The target is a bacterial transcription regulator of the PadR family. The site considered here combines a stretch of β-strand surface with neighbouring helices and loops, and presents a mixture of aromatic, acidic and basic side chains.

The target sequence is: MDTKNDKWHTQLRKGTFELAILLLLKNDAMYGYQITKKLQEDSSFPIADGSIYPILRRMSANGWIGSFKEEHEGRSRKYYYLTDAGKEISEDRWNEFLTVYSFLNNLQAGGE

The starting binder is an antibody Fv with the sequence: VH: EVTLKESGPALVKPTQTLTLTCTFSGFSLSDEITIVGWIRQPPGKALEWLANILGLRRKYYNPSLKNRLTISKDTSKNQVVLTMTNMDPVDTATYYCARPADGYIAVWGQGTMVTVSS VL: DIQMTQSPSSLSASVGDRVTITCLASEDIDNYLAWYQQKPGKAPKLLIYAASNLQSGVPSRFSGSGSGTDYTLTISSLQPEDFATYYCQQYYSMIHTFGGGTKVEIK

Folding the sequences together gives this model.
């Protein structure tokens, strides 16, 4: 029973993936492969190639990201960018993450 | 409540450069993310898309006008600026700024009429 | 860039009629299509986005349909306040082309 902790891992991962994507998109539009590679390089973030697209579809359906097609080096790529709603959600979720992190960090450090 | 207001000259002579400014109220213009666009409409004619800017650096122009158009953001003034060179009487139109946040346009400015005449 | 061909350019109809306006894209735009209503002297107003999604506050007599290159705006029962010009617009790319417009006149 204790070896099956997908629920914890899945729940943390889902929120972490969305926030990470929102933060990556703060400064520029990116296409899905770019986002995937950035997540794979910059963290212990375990994301397989192609696993990002269901997340991007959900975030788009929520109105947090927009998309457009653009030719780049002879290839048509779908770029994603942060909407105003996405920026607001990013700031809110980042602040909530910091609150949770600070509380847990204080407990782990001995409650100073 | 987000509003957009266009400002600029009502009358321009042929060959002059038109400068239009879109001023935002109700939110602070994002440096890198927000899409802002310009559309025009000659009297009695169809809407014509002119330009979009995404963030500060991603700029897109109507291909038939691209050598005449420049779009930029001035976040310190909460403004987007469009310039159009070598104006001609056929460029007489109402000019709208717009906010196509998700590609489609939910927020339009009131429009400003620009007449090009000697 | 992506060309949008809108038809008809104008039509006359009676109150209560079903009105259909079509928009053809020069390539597949994957439902990245919006419809706008414009009354004289006013800025356009969004009716439909993503080909079929009704904007909040727009009456249910308006509907959008289609896919690929072929898109349709339908007004199921024309009302006096629907006298206006209607435009489609693709946003599949950041070069946001409009259709030529359809002027709807009430008989």
């Amino acid at each position: 029973m204790d070896t099956k902790n997908d629920k914890w891992h899945t729940q943390l991962r889902k929120g972490t993936f969305e926030l990470a994507i929102l933060l990556l998109l703060k400064n520029d539009a990116m296409y899905g492969y770019q986002i995937t590679k950035k997540l794979q390089e910059d963290s212990s973030f375990p994301i397989a190639d192609g696993s990002i697209y269901p997340i991007l579809r959900r975030m788009s359906a929520n109105g947090w990201i927009g998309s457009f097609k653009e030719e780049h080096e002879g290839r048509s790529r779908k770029y994603y960018y942060l909407t105003d709603a996405g920026k607001e959600i990013s700031e809110d979720r980042w602040n909530e993450f910091l609150t949770v992190y600070s509380f847990l960090n204080n407990l782990q450090a001995g409650g100073e | 409540e987000v509003t957009l207001k266009e400002s600029g000259p009502a009358l321009v002579k042929p060959t002059q450069t038109l400068t239009l400014t879109c001023t935002f109220s109700g939110f602070s213009l994002s440096d890198e993310i927000t899409i802002v666009g310009w559309i025009r409409q000659p009297p009695g004619k169809a809407l014509e898309w002119l330009a979009n800017i995404l963030g500060l650096r991603r700029k897109y122009y109507n291909p038939s006008l691209k050598n005449r158009l420049t779009i930029s953001k001035d976040t310190s003034k909460n403004q987007v600026v469009l310039t159009m060179t070598n104006m001609d009487p056929v460029d007489t139109a109402t000019y709208y700024c717009a906010r196509p946040a998700d590609g489609y346009i939910a927020v339009w400015g009131q429009g400003t009429m620009v007449t090009v005449s000697s | 860039d992506i060309q949008m061909t809108q038809s008809p350019s104008s039509l006359s109809a009676s109150v209560g009629d079903r009105v259909t306006i079509t928009c053809l894209a020069s390539e597949d735009i994957d439902n990245y299509l919006a419809w706008y209503q414009q009354k004289p002297g006013k800025a356009p107003k969004l009716l439909i986005y993503a080909a079929s999604n009704l904007q909040s506050g727009v009456p249910s007599r308006f509907s959008g349909s289609g896919s690929g290159t072929d898109y349709t705006l339908t007004i199921s029962s024309l009302q006096p306040e629907d006298f206006a010009t209607y435009y489609c617009q693709q946003y599949y790319s950041m070069i946001h082309t409009f259709g030529g417009g359809t002027k709807v006149e009430i008989k």

Binder residues are marked HC or LC for the heavy or light chain, and residues without a prefix belong to the target. Numbering runs sequentially along each chain and follows no antibody scheme. All structures are predicted, and each outcome comes from comparing computed assessments of the interface, with nothing measured experimentally. Every candidate makes a single change to the current lead, which is initially the starting design.

The first candidate, HC R58F, is predicted to bind more weakly than the starting design. In CDR-H2, the arginine forms a salt bridge with D28, rests against A29 and hydrogen bonds to its backbone. Phenylalanine offers neither the charge nor a hydrogen bond donor, which may explain why this candidate cannot be placed reliably on the target.

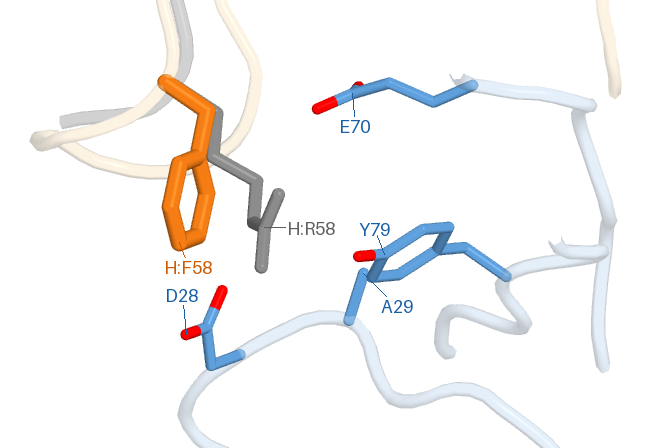
HC R58F is overlaid on the earlier pose, with the old side chain in gray, the new one in orange, and target residues D28, A29, E70 and Y79 in blue. These views use one predicted model apiece and draw its polar contacts as dashes; only those that persist from model to model count as bonds in the text.

HC L54F scores about level with the current lead and is not kept. The CDR-H2 leucine lies against F68 and Y81. Phenylalanine retains Y81 but exchanges F68 for D28 and A29, while HC R58 loses its packing against A29. The gains and losses appear to cancel.

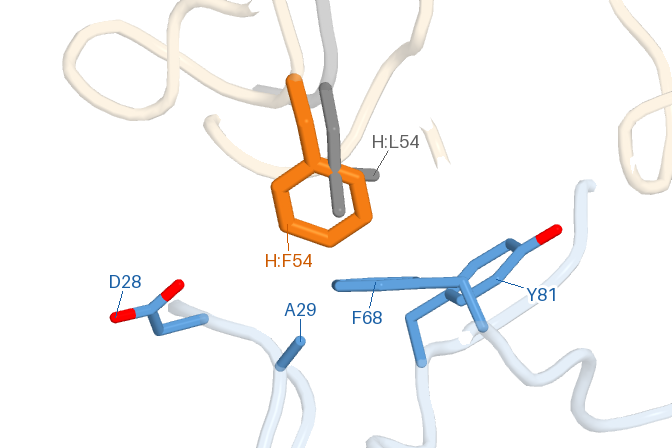
HC L54F is shown with D28, A29, F68 and Y81.

With HC I33E, the Fv is expected to be a weaker binder. This CDR-H1 isoleucine sits against N27 and L82, whereas the glutamate candidate yields no dependable complex. A plausible reason is the cost of drawing a charged group out of water and into a partly nonpolar contact.

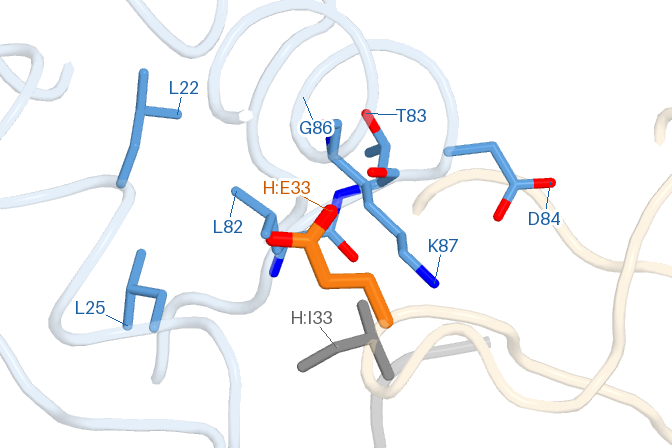
HC I33E is overlaid on the earlier pose near L25, L82, D84 and K87.

HC D102Y, in CDR-H3, scores below the current lead. The aspartate only grazes Y81 and T83, so little direct contact stands to be lost. The larger tyrosine may not fit, although the candidate's placement is too uncertain to confirm this.

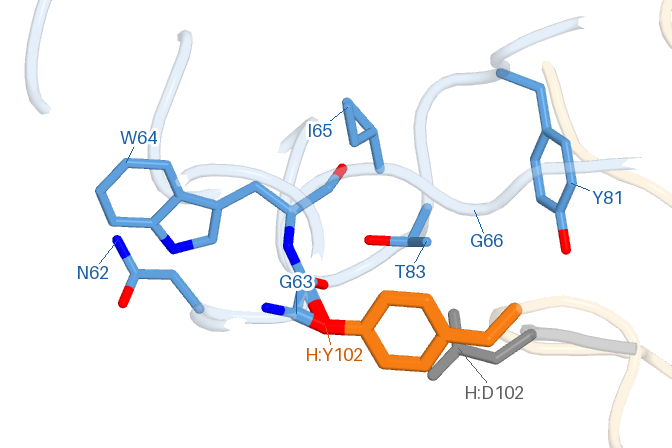
HC D102Y appears with target residues including W64, I65, G66, Y81 and T83.

HC I33V leaves predicted binding about the same, and the isoleucine stays. Valine keeps the contact with N27 and touches K26 in place of L82. Taken with the glutamate result, this suggests that nonpolar character matters more here than exact size.

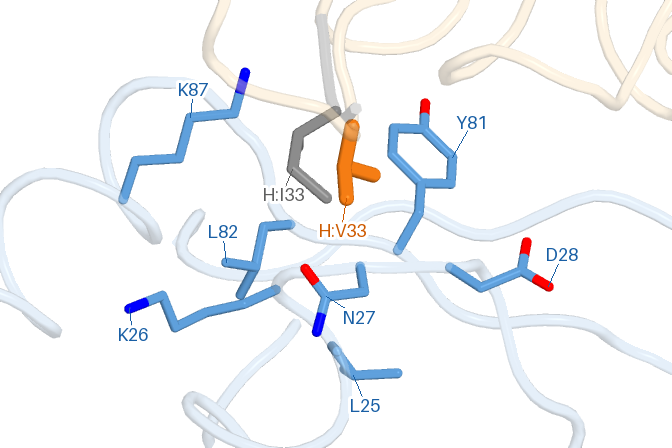
HC I33V is shown among target residues including K26, N27 and L82.

The HC E32L candidate is expected to bind about as well as the current lead and is set aside. The CDR-H1 glutamate scarcely reaches N27. Leucine settles against K87, and HC D102 gains a hydrogen bond to Y81, but these contacts bring no clear advantage.

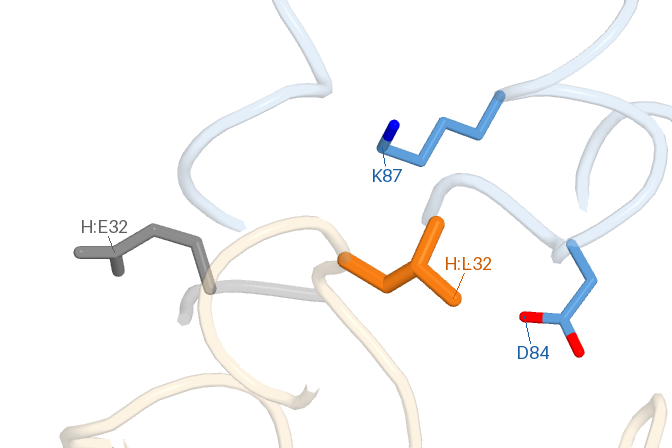
HC E32L is shown beside D84 and K87, with the old binder overlaid on the new pose.

HC R58K is predicted to bind more weakly. Lysine preserves the positive charge that pairs with D28, yet no trustworthy binding arrangement emerges. Charge alone therefore seems insufficient: the broad guanidinium group of arginine can engage D28 and the A29 backbone together, which is harder for a single amino group.

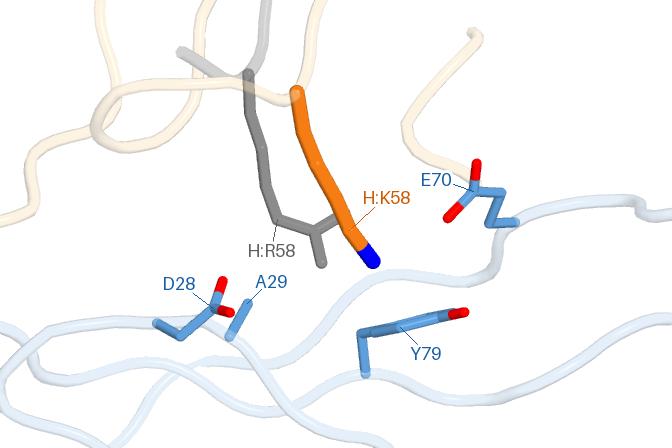
HC R58K is shown with D28, A29, E70 and Y79.

LC Y92D is predicted to bind more tightly and becomes the current lead. The CDR-L3 tyrosine lies against K69 and hydrogen bonds to it, and their backbones are also hydrogen bonded. Aspartate preserves the packing and the backbone pairing while replacing the side-chain hydrogen bond with a salt bridge. This charge match probably underlies the gain, although HC D102 also acquires a backbone hydrogen bond to Y81.

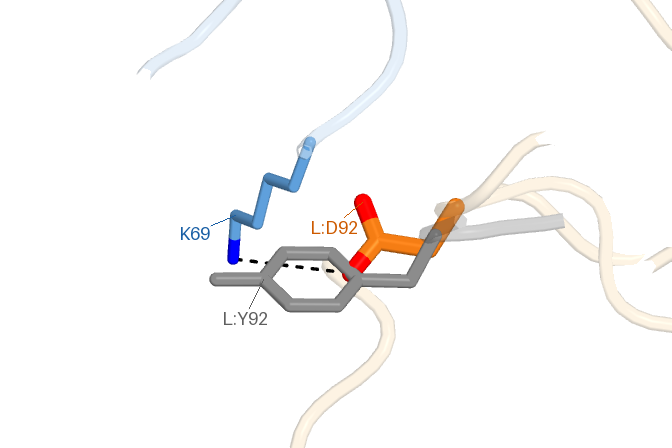
LC Y92D is shown next to K69.

Built on this new lead, HC I35M scores below it. Both side chains at this CDR-H1 position rest against Y81. Elsewhere, HC E32 gains a salt bridge with K87, HC I33 meets Y81 and LC Y32 packs against K78, while HC D102 loses its backbone bond to Y81 and its contact with T83. The longer methionine may shift the loops unfavourably, but such mixed differences do not settle the cause.

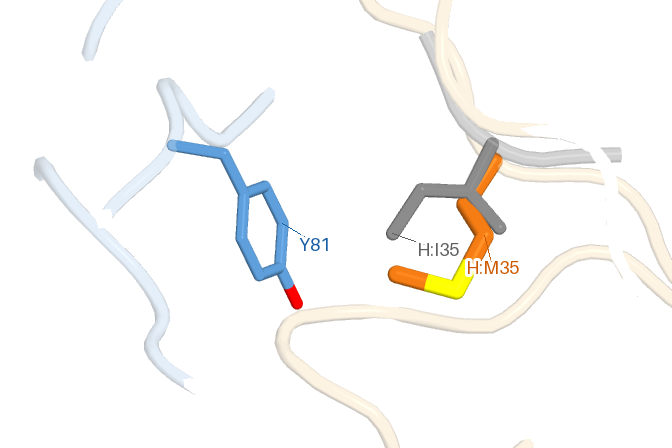
HC I35M is shown next to Y81.

HC R58K, now in the presence of LC D92, is expected to be a far weaker binder. In the current lead, the arginine forms salt bridges with D28 and E70, hydrogen bonds to the A29 backbone and lies against A29 and Y79. Lysine again leaves the complex poorly defined, presumably because it cannot span this network.

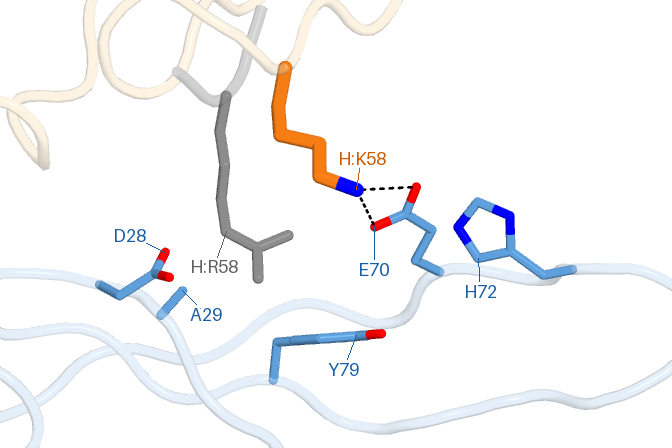
HC R58K appears with D28, A29, E70, H72 and Y79.

HC R99S scores far below the current lead. This CDR-H3 arginine forms a salt bridge with D84 while sitting close to the like charge of K87. The serine candidate has no reliable placement. Serine is short and neutral, and losing the salt bridge probably costs much more than any relief from repulsion returns.

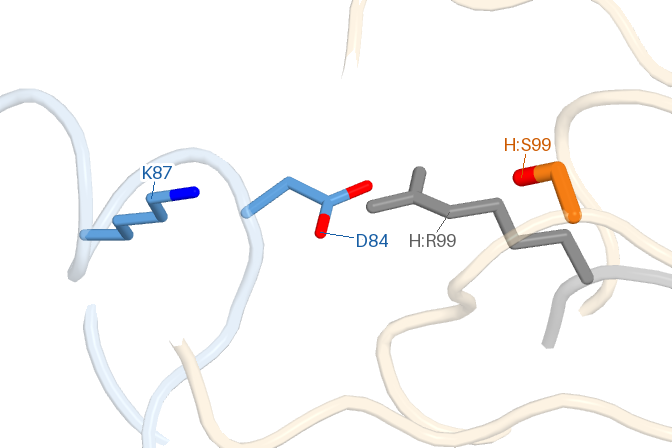
HC R99S is shown with D84 and K87.

With HC L54Y, the Fv is predicted to bind much more weakly. Leucine supplies a nonpolar surface for F68 and Y81, while tyrosine leaves the binding mode unresolved. Since phenylalanine is tolerated, albeit in an earlier lead, the added hydroxyl is the likely difficulty, through crowding or burial without a partner.

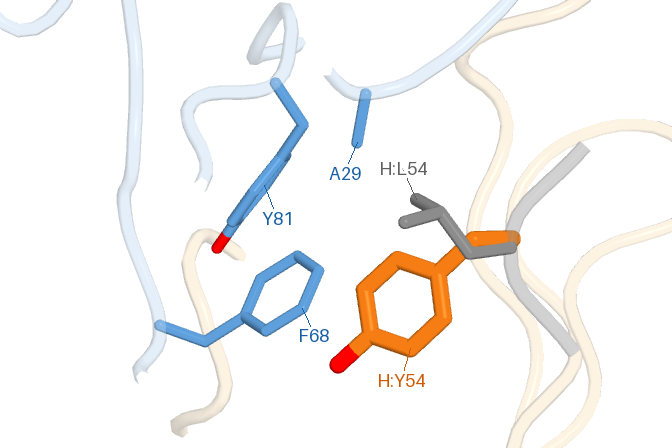
HC L54Y is overlaid on the earlier pose near A29, F68 and Y81.

HC D102N is expected to be a stronger binder and is carried forward with LC Y92D. Asparagine keeps the packing against T83, but the aspartate's backbone hydrogen bond to Y81 is no longer seen, so the contacts do not explain the gain. One possibility is that a neutral side chain of similar shape is easier to shield from water at this position.

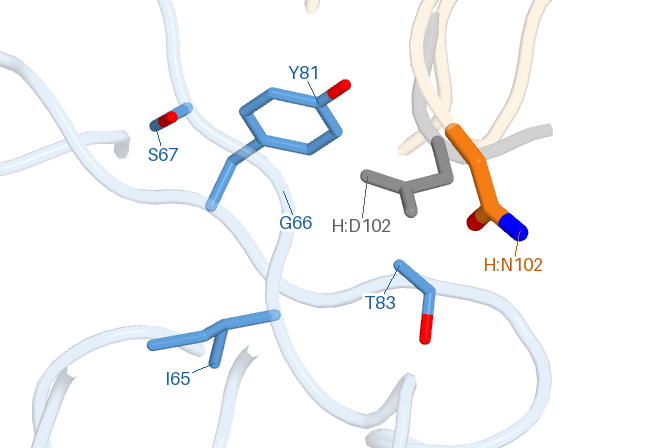
HC D102N is shown with I65, G66, S67, Y81 and T83.

Against this lead, HC R58Y is predicted to bind far more weakly. Tyrosine could in principle hydrogen bond and pack near A29 and Y79, but it cannot replace the salt bridges with D28 and E70. As with phenylalanine and lysine, no convincing complex results, suggesting that both the charge and the shape of arginine matter.

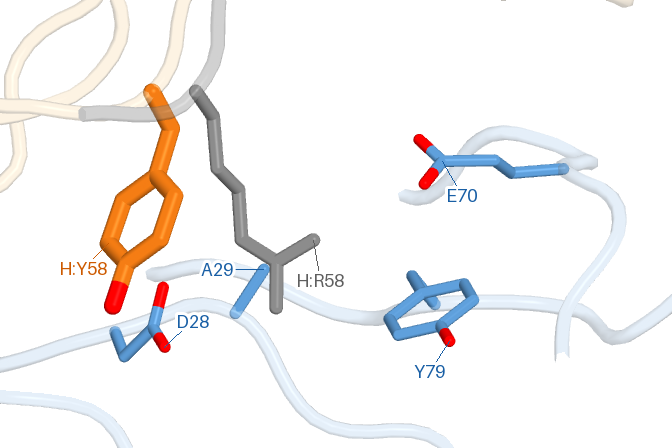
HC R58Y is overlaid on the earlier pose beside D28, A29, E70 and Y79.

HC E32S scores on a par with the current lead, which keeps its glutamate. That residue leans against K87, whereas serine makes no persistent contact. HC I33 also loses a backbone hydrogen bond to K87, and HC R99 is no longer near that lysine's like charge. With both leucine and serine tolerated, this side chain appears to contribute little.

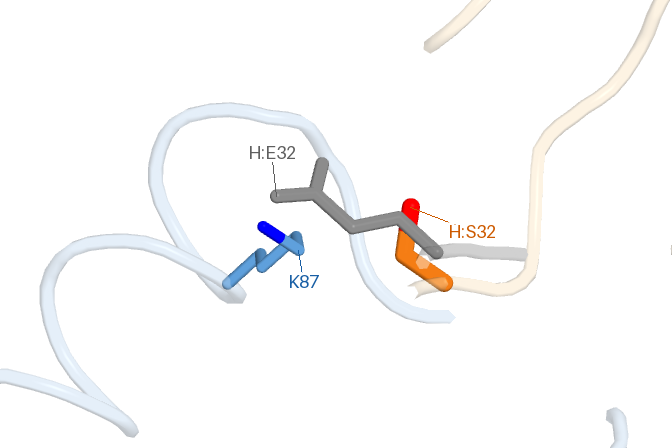
HC E32S is shown next to K87.

The LC S93G candidate is expected to be a much weaker binder. The serine only brushes F68 and K69, and the glycine candidate cannot be positioned with confidence, so direct contacts offer little explanation. Glycine may loosen CDR-L3 between LC D92 and LC M94, which engage K69 and F68 respectively.

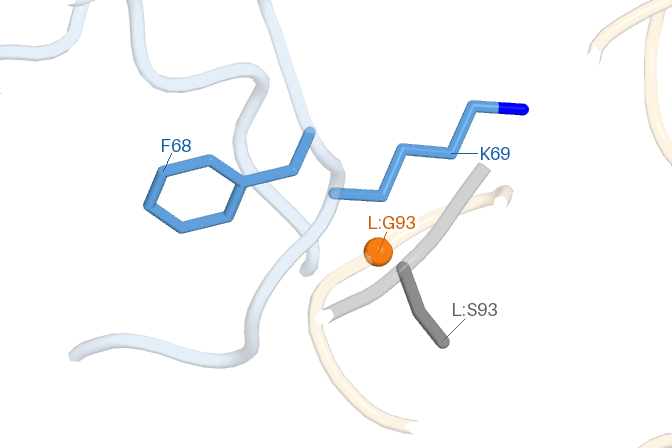
LC S93G is overlaid on the earlier pose near F68 and K69.

LC Y32Q scores above the current lead and replaces it. The CDR-L1 tyrosine hydrogen bonds to S67, while glutamine bonds to that residue's backbone, and nearby LC D30 gains a salt bridge with K78. The slimmer, more flexible side chain may let the loop settle where both interactions are possible.

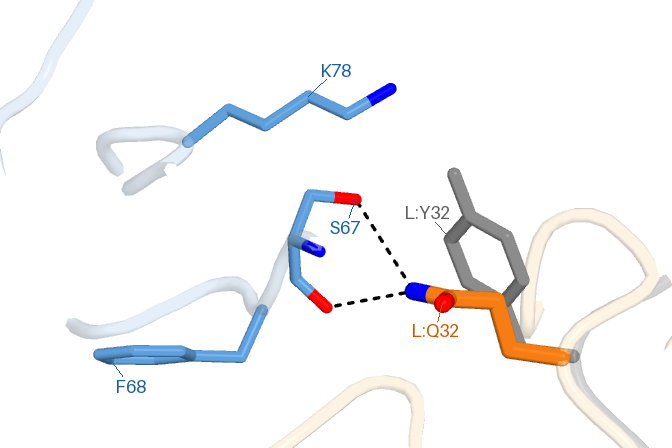
LC Y32Q is shown with S67, F68 and K78.

HC N102L is predicted to bind far more weakly than the current lead. Both residues lie against T83, so the contacts leave the drop unexplained. With tyrosine also unfavourable and asparagine preferred to aspartate, the position seems to suit a compact side chain that is polar but uncharged.

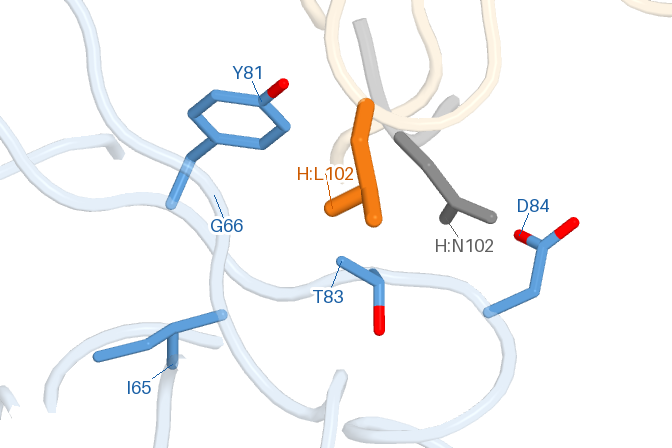
HC N102L appears with I65, G66, Y81, T83 and D84.

The best design overall combines LC Y92D, HC D102N and LC Y32Q. It is predicted to bind far more tightly than the starting design, and its interface is modelled with confidence.

Its sequence is: VH: EVTLKESGPALVKPTQTLTLTCTFSGFSLSDEITIVGWIRQPPGKALEWLANILGLRRKYYNPSLKNRLTISKDTSKNQVVLTMTNMDPVDTATYYCARPANGYIAVWGQGTMVTVSS VL: DIQMTQSPSSLSASVGDRVTITCLASEDIDNQLAWYQQKPGKAPKLLIYAASNLQSGVPSRFSGSGSGTDYTLTISSLQPEDFATYYCQQYDSMIHTFGGGTKVEIK

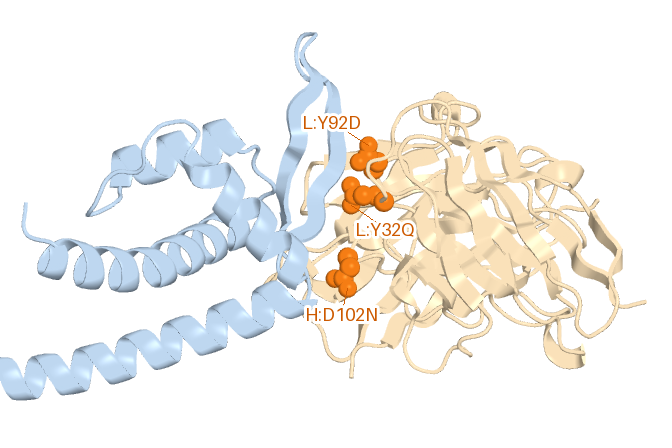
The whole final complex is shown with the target in pale blue, the binder in pale orange and the side chains that differ from the start as orange spheres.

For this target, the predictions favour matched charges around a closely fitted nonpolar contact. On the heavy chain, they call for HC R58 against D28, E70 and the A29 backbone, and HC R99 against D84. On the light chain, they favour acidic residues facing the target's lysines, with LC D92 at K69 and, in the final model, LC D30 at K78. Neutral amides are preferred at LC Q32, by the S67 backbone, and at HC N102, by T83. The branched nonpolar residues HC I33, HC I35 and HC L54 cover the N27 region, Y81 and F68 respectively. HC Y60, the HC G103 backbone and LC M94 also touch the target, although no candidate tests them.

The predictions leave room for variation at HC E32, for valine at HC I33 and for phenylalanine at HC L54. They argue against replacing either arginine, even with lysine in the case of HC R58. They also disfavour a negative charge at HC I33, methionine at HC I35, tyrosine at HC L54, aromatic or nonpolar replacements for HC N102, and glycine at LC S93.